Side-chain swaps in a minibinder against a thioesterase superfamily protein

The target is a thioesterase superfamily protein from Cyanobacteriota: MNREKLLPFEIALPLSVRTYDIDFAGIVSNIVFIRWLEDLRCEILVNHLPIEEQLQNGVAPLLIQTQIDYKKSITLVDKPIGRMWISKLKTMKWFVNAEISVDGIIAATAEQTGCFIDLTTRRPVPVPAELQQKYLEYHQRL

The starting binder, our first template, is: SSEWDEVRDFLLFYVAKEFGLPNVKSAEVEQDPDTGDYTLLATFWKDDGSLRMVVLRFPPDFV

Backbone model:
Amino acid sequence: MNREKLLPFEIALPLSVRTYDIDFAGIVSNIVFIRWLEDLRCEILVNHLPIEEQLQNGVAPLLIQTQIDYKKSITLVDKPIGRMWISKLKTMKWFVNAEISVDGIIAATAEQTGCFIDLTTRRPVPVPAELQQKYLEYHQRL
Amino acid sequence: SSEWDEVRDFLLFYVAKEFGLPNVKSAEVEQDPDTGDYTLLATFWKDDGSLRMVVLRFPPDFV
Repeated sequence: MNREKLLPFEIALPLSVRTYDIDFAGIVSNIVFIRWLEDLRCEILVNHLPIEEQLQNGVAPLLIQTQIDYKKSITLVDKPIGRMWISKLKTMKWFVNAEISVDGIIAATAEQTGCFIDLTTRRPVPVPAELQQKYLEYHQRL
Repeated sequence: SSEWDEVRDFLLFYVAKEFGLPNVKSAEVEQDPDTGDYTLLATFWKDDGSLRMVVLRFPPDFV
């Protein structure tokens, strides 16, 4: 894969390893990766659909599914970097892929799927048009 | 020994079959008090000894 080519909505963040993230084996607990994935998703949204617009429009994302493959343990002294991008936008669903790496070596990979909901009715709604338009524009530039 | 254990085991069985993951390491279930949705968090051993975690949300009437 060509690492110089950005993927749709791709972001990268340094991730913090804290003392309370470490289990008795000296390894970052598996559940911590879920919080890291949420931080990555929030970073995508900060750039493309701020929380204020979500509240004004009465919609919010809902996470439906996560899969994480744990390939290498992460320790307190590691400085992991999380990468996430939108792999697909459908009418009703969003899909993201993520990689968490240490020193350029992938320690975990993940896939997440969700939708948007109407905050009043709690029923699924289409992915906001703002995101759909940006996704289309990204692919037309490629 | 509870209704909660029955929900967790039902959802775990569903996920294990749907993802083809026969070797369960751990599973827990939570319920959103506002929506009633269940979330299963399950970790499986893969054949190569690595781990896969699956987290999946279900509507309350799925169970």

All structures and changes in binding described here are predictions, not measurements.

The first variant swaps binder Asp34 to Gly, in a loop with no stable hold on the target. Following this swap, the binder is predicted to bind about as tightly as the template, which stays. Gly34 makes no lasting contact either, so the side chain seems dispensable.

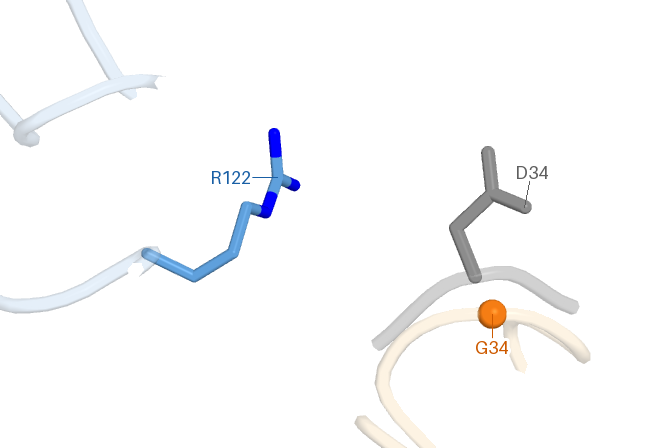
Asp34 to Gly near target Arg122, with the old side chain gray, the new residue orange and the target blue. Only one of the repeated predictions is pictured each time, with dashes for its possible hydrogen bonds; the text counts only contacts that most of the models share.

In the binder's third strand, Val55 goes to Asp and Arg57 to Val. Val55 rests on target Thr66 and pairs with its backbone, while Arg57 pairs with target Ile64 and leans on Leu62. This variant is expected to bind far more weakly than the template. It has no reliable placement; a charge amid the paired strands may be costly, but neither swap is isolated.

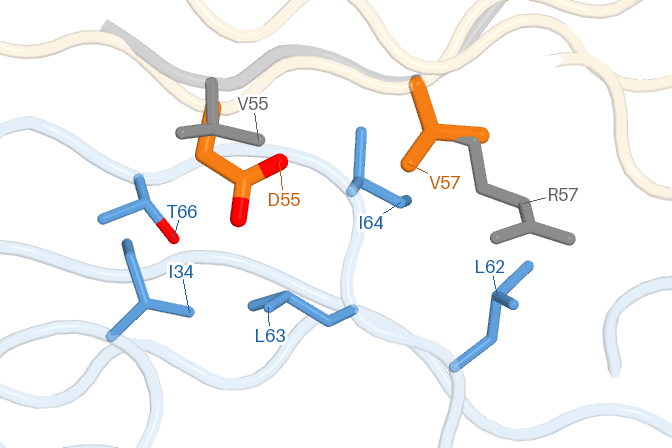
Val55 to Asp and Arg57 to Val, overlaid on the template's pose, with target Ile34, Leu62, Ile64 and Thr66.

Binder Arg57 to Trp alone replaces the side chain lying against target Leu62. Under this swap, predicted affinity goes down. The binding geometry becomes uncertain, perhaps because a rigid indole fits poorly where a flexible chain lay.

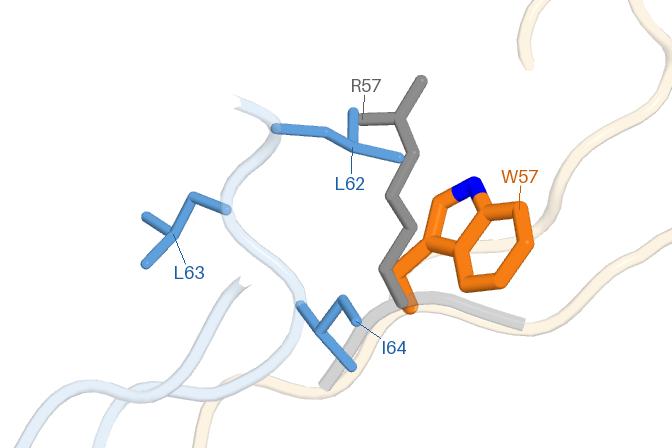
Arg57 to Trp beside target Leu62, Leu63 and Ile64.

Met53 to Val changes a third-strand residue that nestles against target Asn30, Ile34 and Tyr70 and pairs with the backbone of Ile68. The variant shows greatly reduced computed binding. No convincing complex emerges, and short, branched valine probably cannot match methionine's reach.

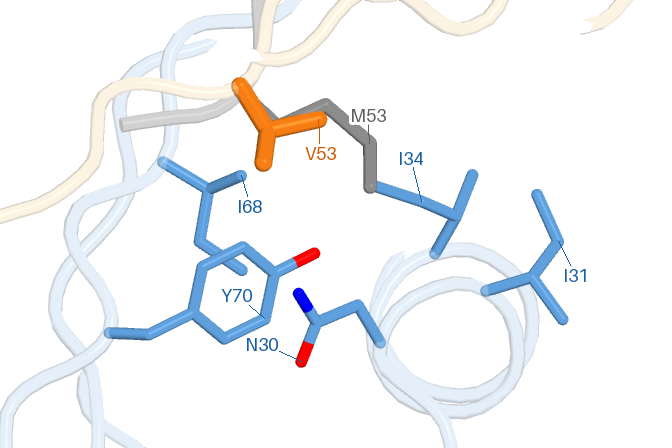
Met53 to Val among target Asn30, Ile31, Ile34, Ile68 and Tyr70.

Met53 to Thr puts a hydroxyl at that same position, facing target Ile34 and Tyr70. Should this swap be made, recognition of the target is expected to deteriorate. The pose is again unresolved, and threonine likely shares valine's lack of length.

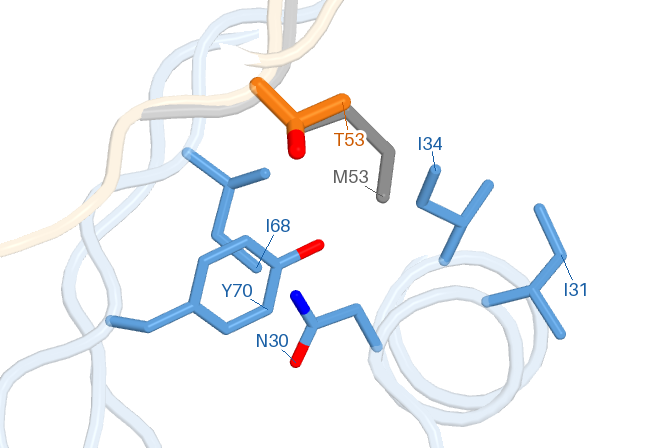
Met53 to Thr among target Asn30, Ile31, Ile34, Ile68 and Tyr70.

Leu51 to Val comes with Arg57 to Pro, in the same binder strand. Leu51 lies against target Tyr70 and bonds to its backbone, as Arg57 bonds to that of Ile64. Following these swaps, the binder is predicted to bind less tightly. Its placement is doubtful. Proline lacks an amide hydrogen and could disrupt strand pairing, though valine may contribute.

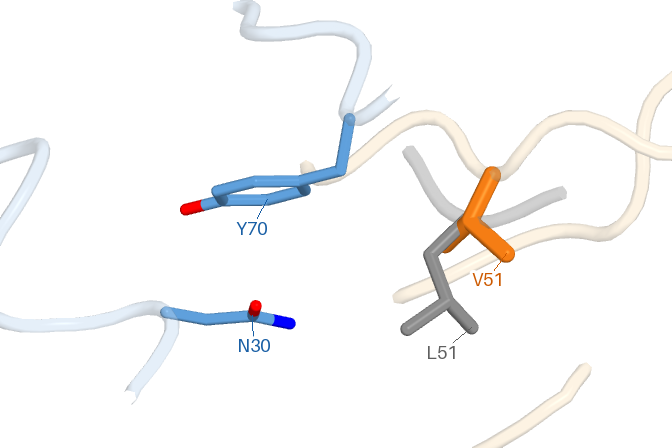
Leu51 to Val beside target Asn30 and Tyr70.

Phe19 to Gln alters the binder's first helix, where the ring lies across target Gln65 and Gln67. This variant is predicted to bind more strongly, and it becomes the template. Gln19 hydrogen-bonds to target Gln67, against which binder Arg52 now also settles. An amide plausibly suits this polar patch better than a ring that leaves its hydrogen-bonding groups unpartnered.

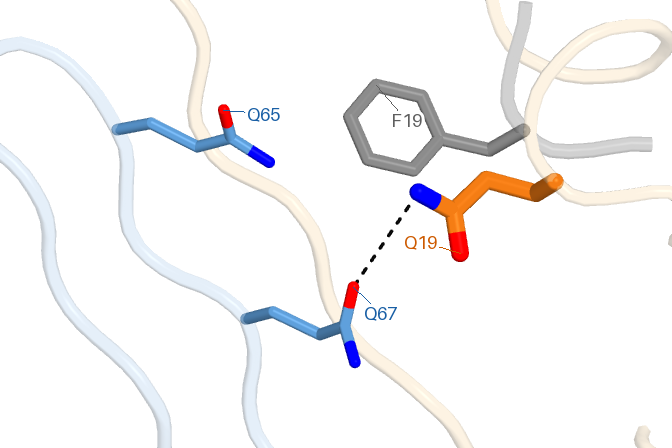
Phe19 to Gln opposite target Gln65 and Gln67.

On this template, binder Arg57, whose steady contact is its backbone bond to target Ile64, goes to Lys. Under this swap, computed affinity drops sharply. No dependable pose remains, and with the charge preserved, the contacts offer no explanation.

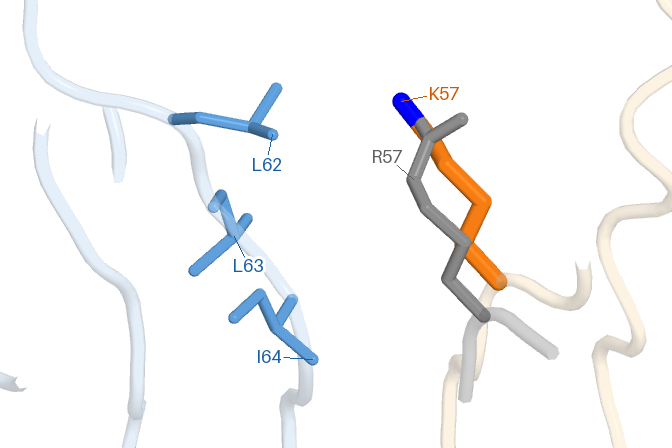
Arg57 to Lys beside target Leu62, Leu63 and Ile64.

Trp4 to Met changes a first-helix residue with no persistent target contact. The variant shows much poorer predicted binding. It cannot be placed with confidence; the tryptophan may support the binder's own fold, but that is conjecture.

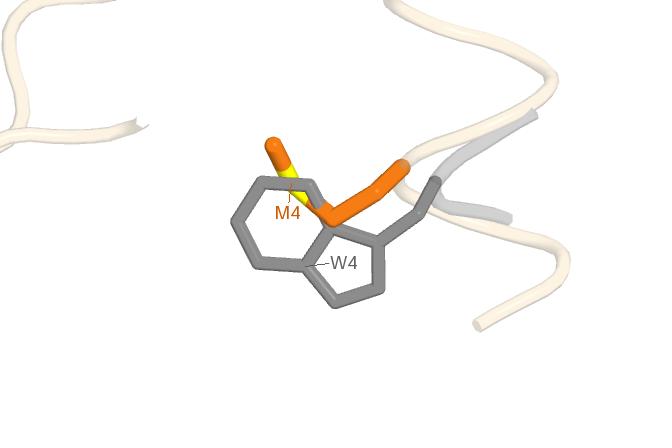
Trp4 to Met, overlaid on the template's pose, with no target residue close enough to draw.

Trp4 to Met and Arg57 to Lys now come together, one away from the interface and one paired with target Ile64. Should both be made, recognition is expected to deteriorate, though less severely than with either alone. Met4 stays clear, Lys57 only grazes target Leu62 and Ile64, and binder Val54 gains contact with target Gln67. Why the penalties fail to add is unclear.

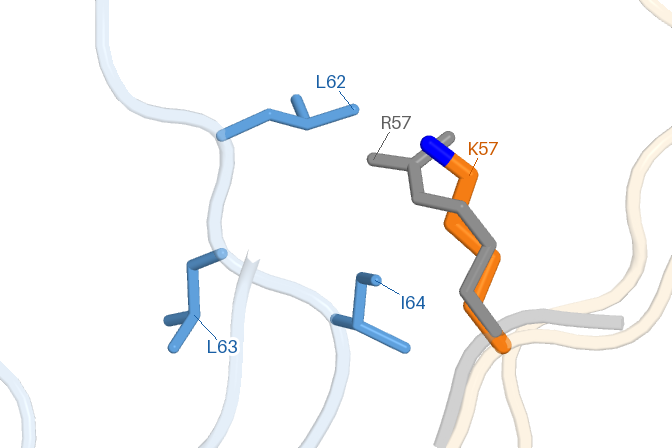
Arg57 to Lys, one of the paired swaps, near target Leu62, Leu63 and Ile64.

Met53 to Val, now tried on the Gln19 template, replaces the methionine lying against target Ile34 and Tyr70. Following this swap, the binder is predicted to bind far less tightly. Again no trustworthy pose appears, suggesting that binder Gln19 cannot make up for the lost reach.

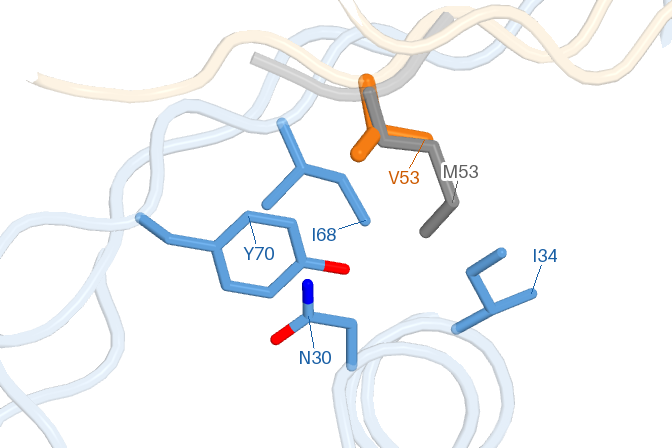
Met53 to Val among target Asn30, Ile34, Ile68 and Tyr70.

Phe13 to Ala removes a first-helix aromatic that has no regular target partner. This variant is expected to show binding on par with the template, which is kept. Ala13 remains unengaged, while binder Leu56 gains packing against target Ile64, and binder Arg57 against target Leu62 and Ile64. Extra contacts evidently need not improve the prediction.

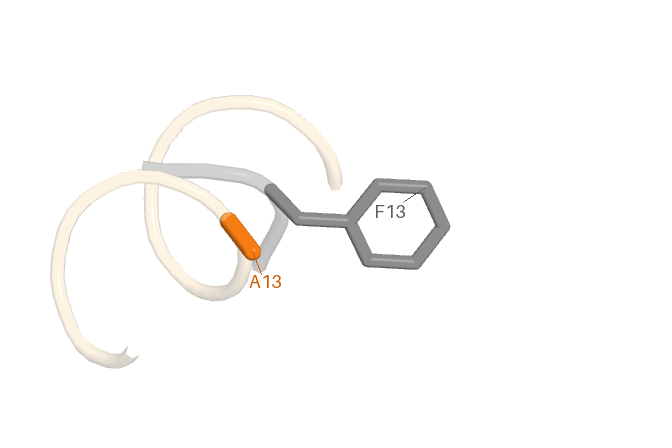
Phe13 to Ala, with no target residue close enough to draw.

Glu6 to Arg, at a first-helix position without stable target contact, is combined with Arg57 to Lys, opposite target Ile64. Under these swaps, predicted affinity goes up, and both enter the template. Arg6 finds no steady partner and Lys57 keeps the backbone bond, so contacts do not explain the gain. Since lysine alone fares badly, Arg6 may help indirectly, though it is not tested by itself.

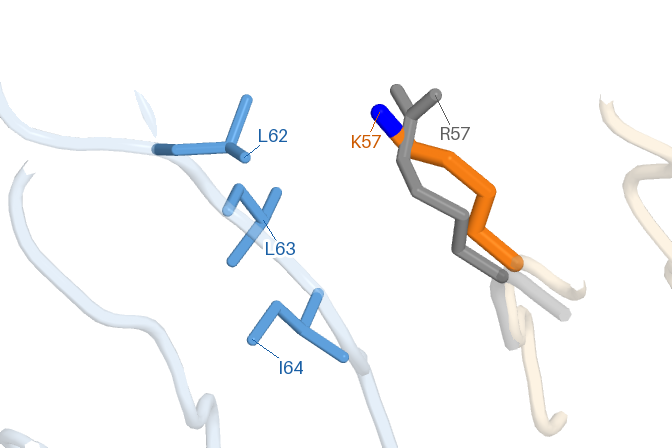
Arg57 to Lys alongside target Leu62, Leu63 and Ile64.

Binder Lys57, bonded through its backbone to target Ile64, next goes to Leu. The variant shows essentially unchanged computed binding, so lysine stays. Leu57 retains the bond and adds packing against target Leu62 and Ile64, apparently without net benefit.

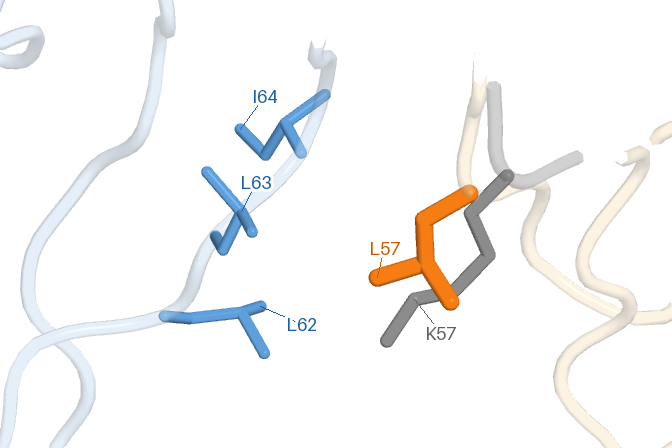
Lys57 to Leu beside target Leu62, Leu63 and Ile64.

Met53 to Val is paired with Val54 to Gln. The methionine sits against target Ile34 and Tyr70, while its neighbour only brushes target Gln65, Thr66 and Gln67. Should both swaps be made, recognition is predicted to deteriorate severely. There is no clear binding mode; losing methionine could suffice, leaving the effect of binder Gln54 unknown.

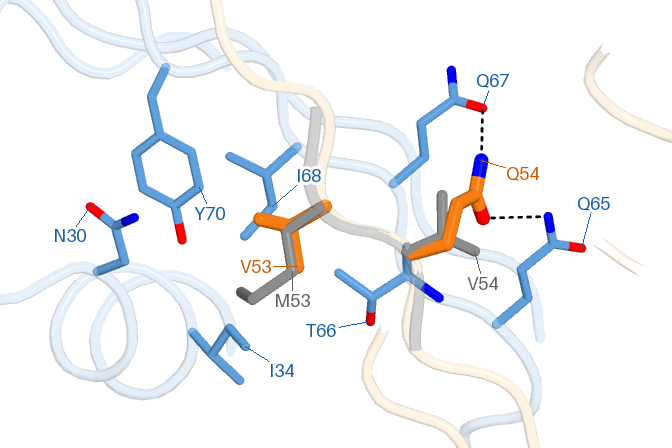
Met53 to Val and Val54 to Gln with target Ile34, Gln65, Thr66, Gln67 and Tyr70.

Gln19 to Thr replaces the binder's hydrogen-bond partner for target Gln67. Following this swap, the binder is expected to bind far less tightly. Its position is uncertain. Threonine is polar but probably too short to bridge the gap, and it is less comfortable in a helix.

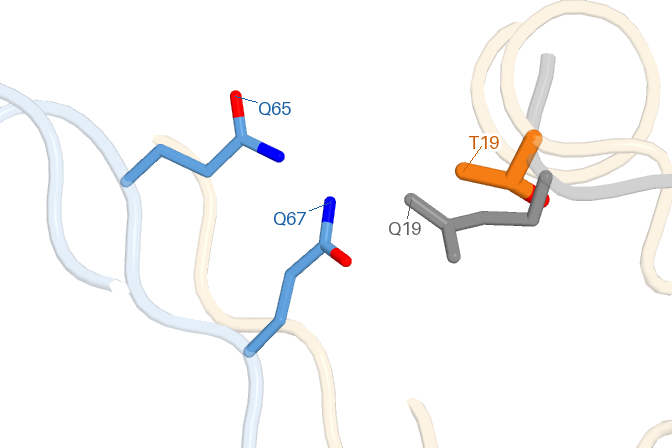
Gln19 to Thr opposite target Gln65 and Gln67.

Leu11 to Phe, at a first-helix site with no lasting target contact, accompanies Met53 to Val, facing target Ile34 and Tyr70. This variant is predicted to bind much more weakly than the template. It lacks a credible pose, like every Val53 variant, so binder Phe11 cannot be judged separately.

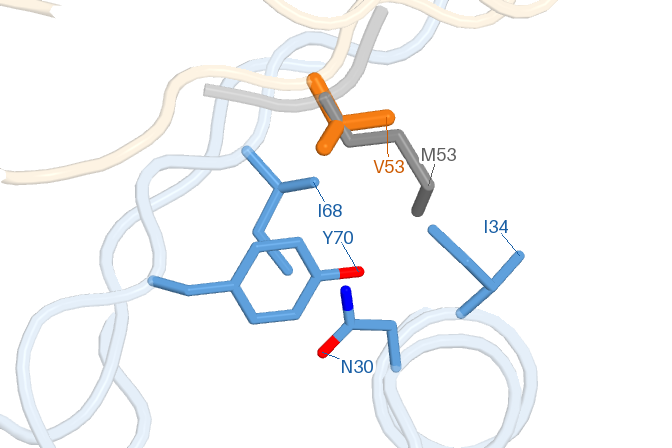
Met53 to Val among target Asn30, Ile34, Ile68 and Tyr70.

Leu56 to Gln changes a third-strand residue resting on target Ile64 and Gln65. Under this swap, modelled affinity rises, and the variant becomes the template. Gln56 still lies against target Gln65 and now hydrogen-bonds to it, likely another case of an amide suiting an amide.

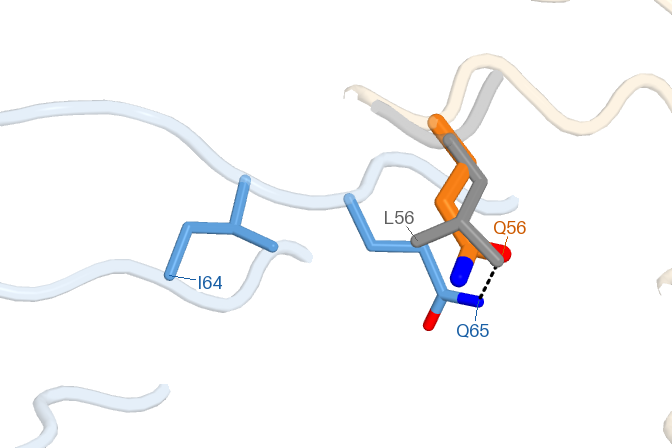
Leu56 to Gln beside target Ile64 and Gln65.

Met53 to Thr is revisited on this template, where methionine still contacts target Ile34 and Tyr70. The variant shows reduced predicted binding. Thr53 keeps the backbone bond to target Ile68 and both touches and hydrogen-bonds to Tyr70, but loses Ile34. The new bond apparently cannot repay that hydrophobic contact.

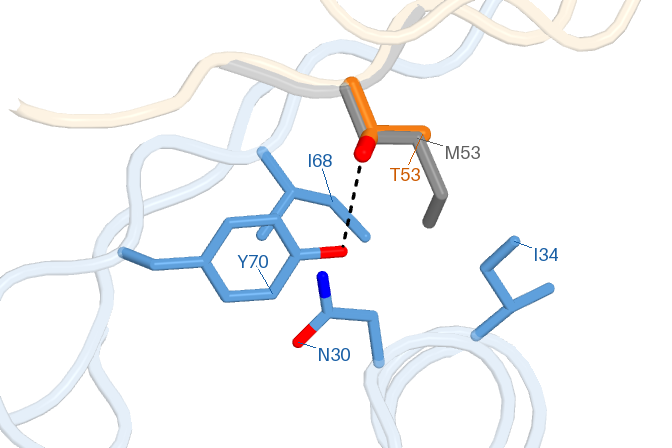
Met53 to Thr among target Asn30, Ile34, Ile68 and Tyr70.

The best design carries Glu6 to Arg, Phe19 to Gln, Leu56 to Gln and Arg57 to Lys. Its interface is confidently modelled, and it is predicted to bind far better than the start.

Its sequence is: SSEWDRVRDFLLFYVAKEQGLPNVKSAEVEQDPDTGDYTLLATFWKDDGSLRMVVQKFPPDFV

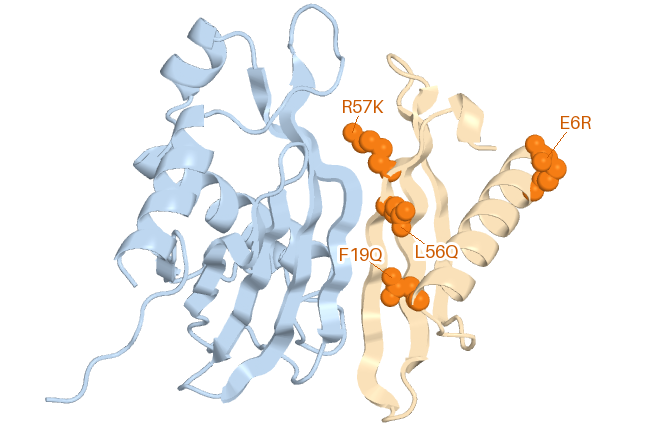
The final complex, with the target pale blue, the binder pale orange and side chains that differ from the start as orange spheres.

Against this target, the predictions favor a binder strand that pairs backbone to backbone, with binder positions 51, 53, 55 and 57 meeting target Tyr70, Ile68, Thr66 and Ile64. At 53 they favor long, unbranched methionine, reaching target Ile34 and Tyr70. At binder positions 19 and 56 they prefer glutamine to the original hydrophobic residues, with hydrogen bonds to target Gln67 and Gln65. Binder Lys46 and Arg52 form salt bridges with target Asp69, though neither is varied.

The predictions disfavor valine or threonine at binder position 53, threonine at 19, tryptophan at 57 and methionine in place of Trp4. Aspartate at 55 and proline or valine at 57 are suspect, but appear only in double swaps. Position 57 depends on context: lysine is favored only alongside binder Arg6, and leucine then does about as well.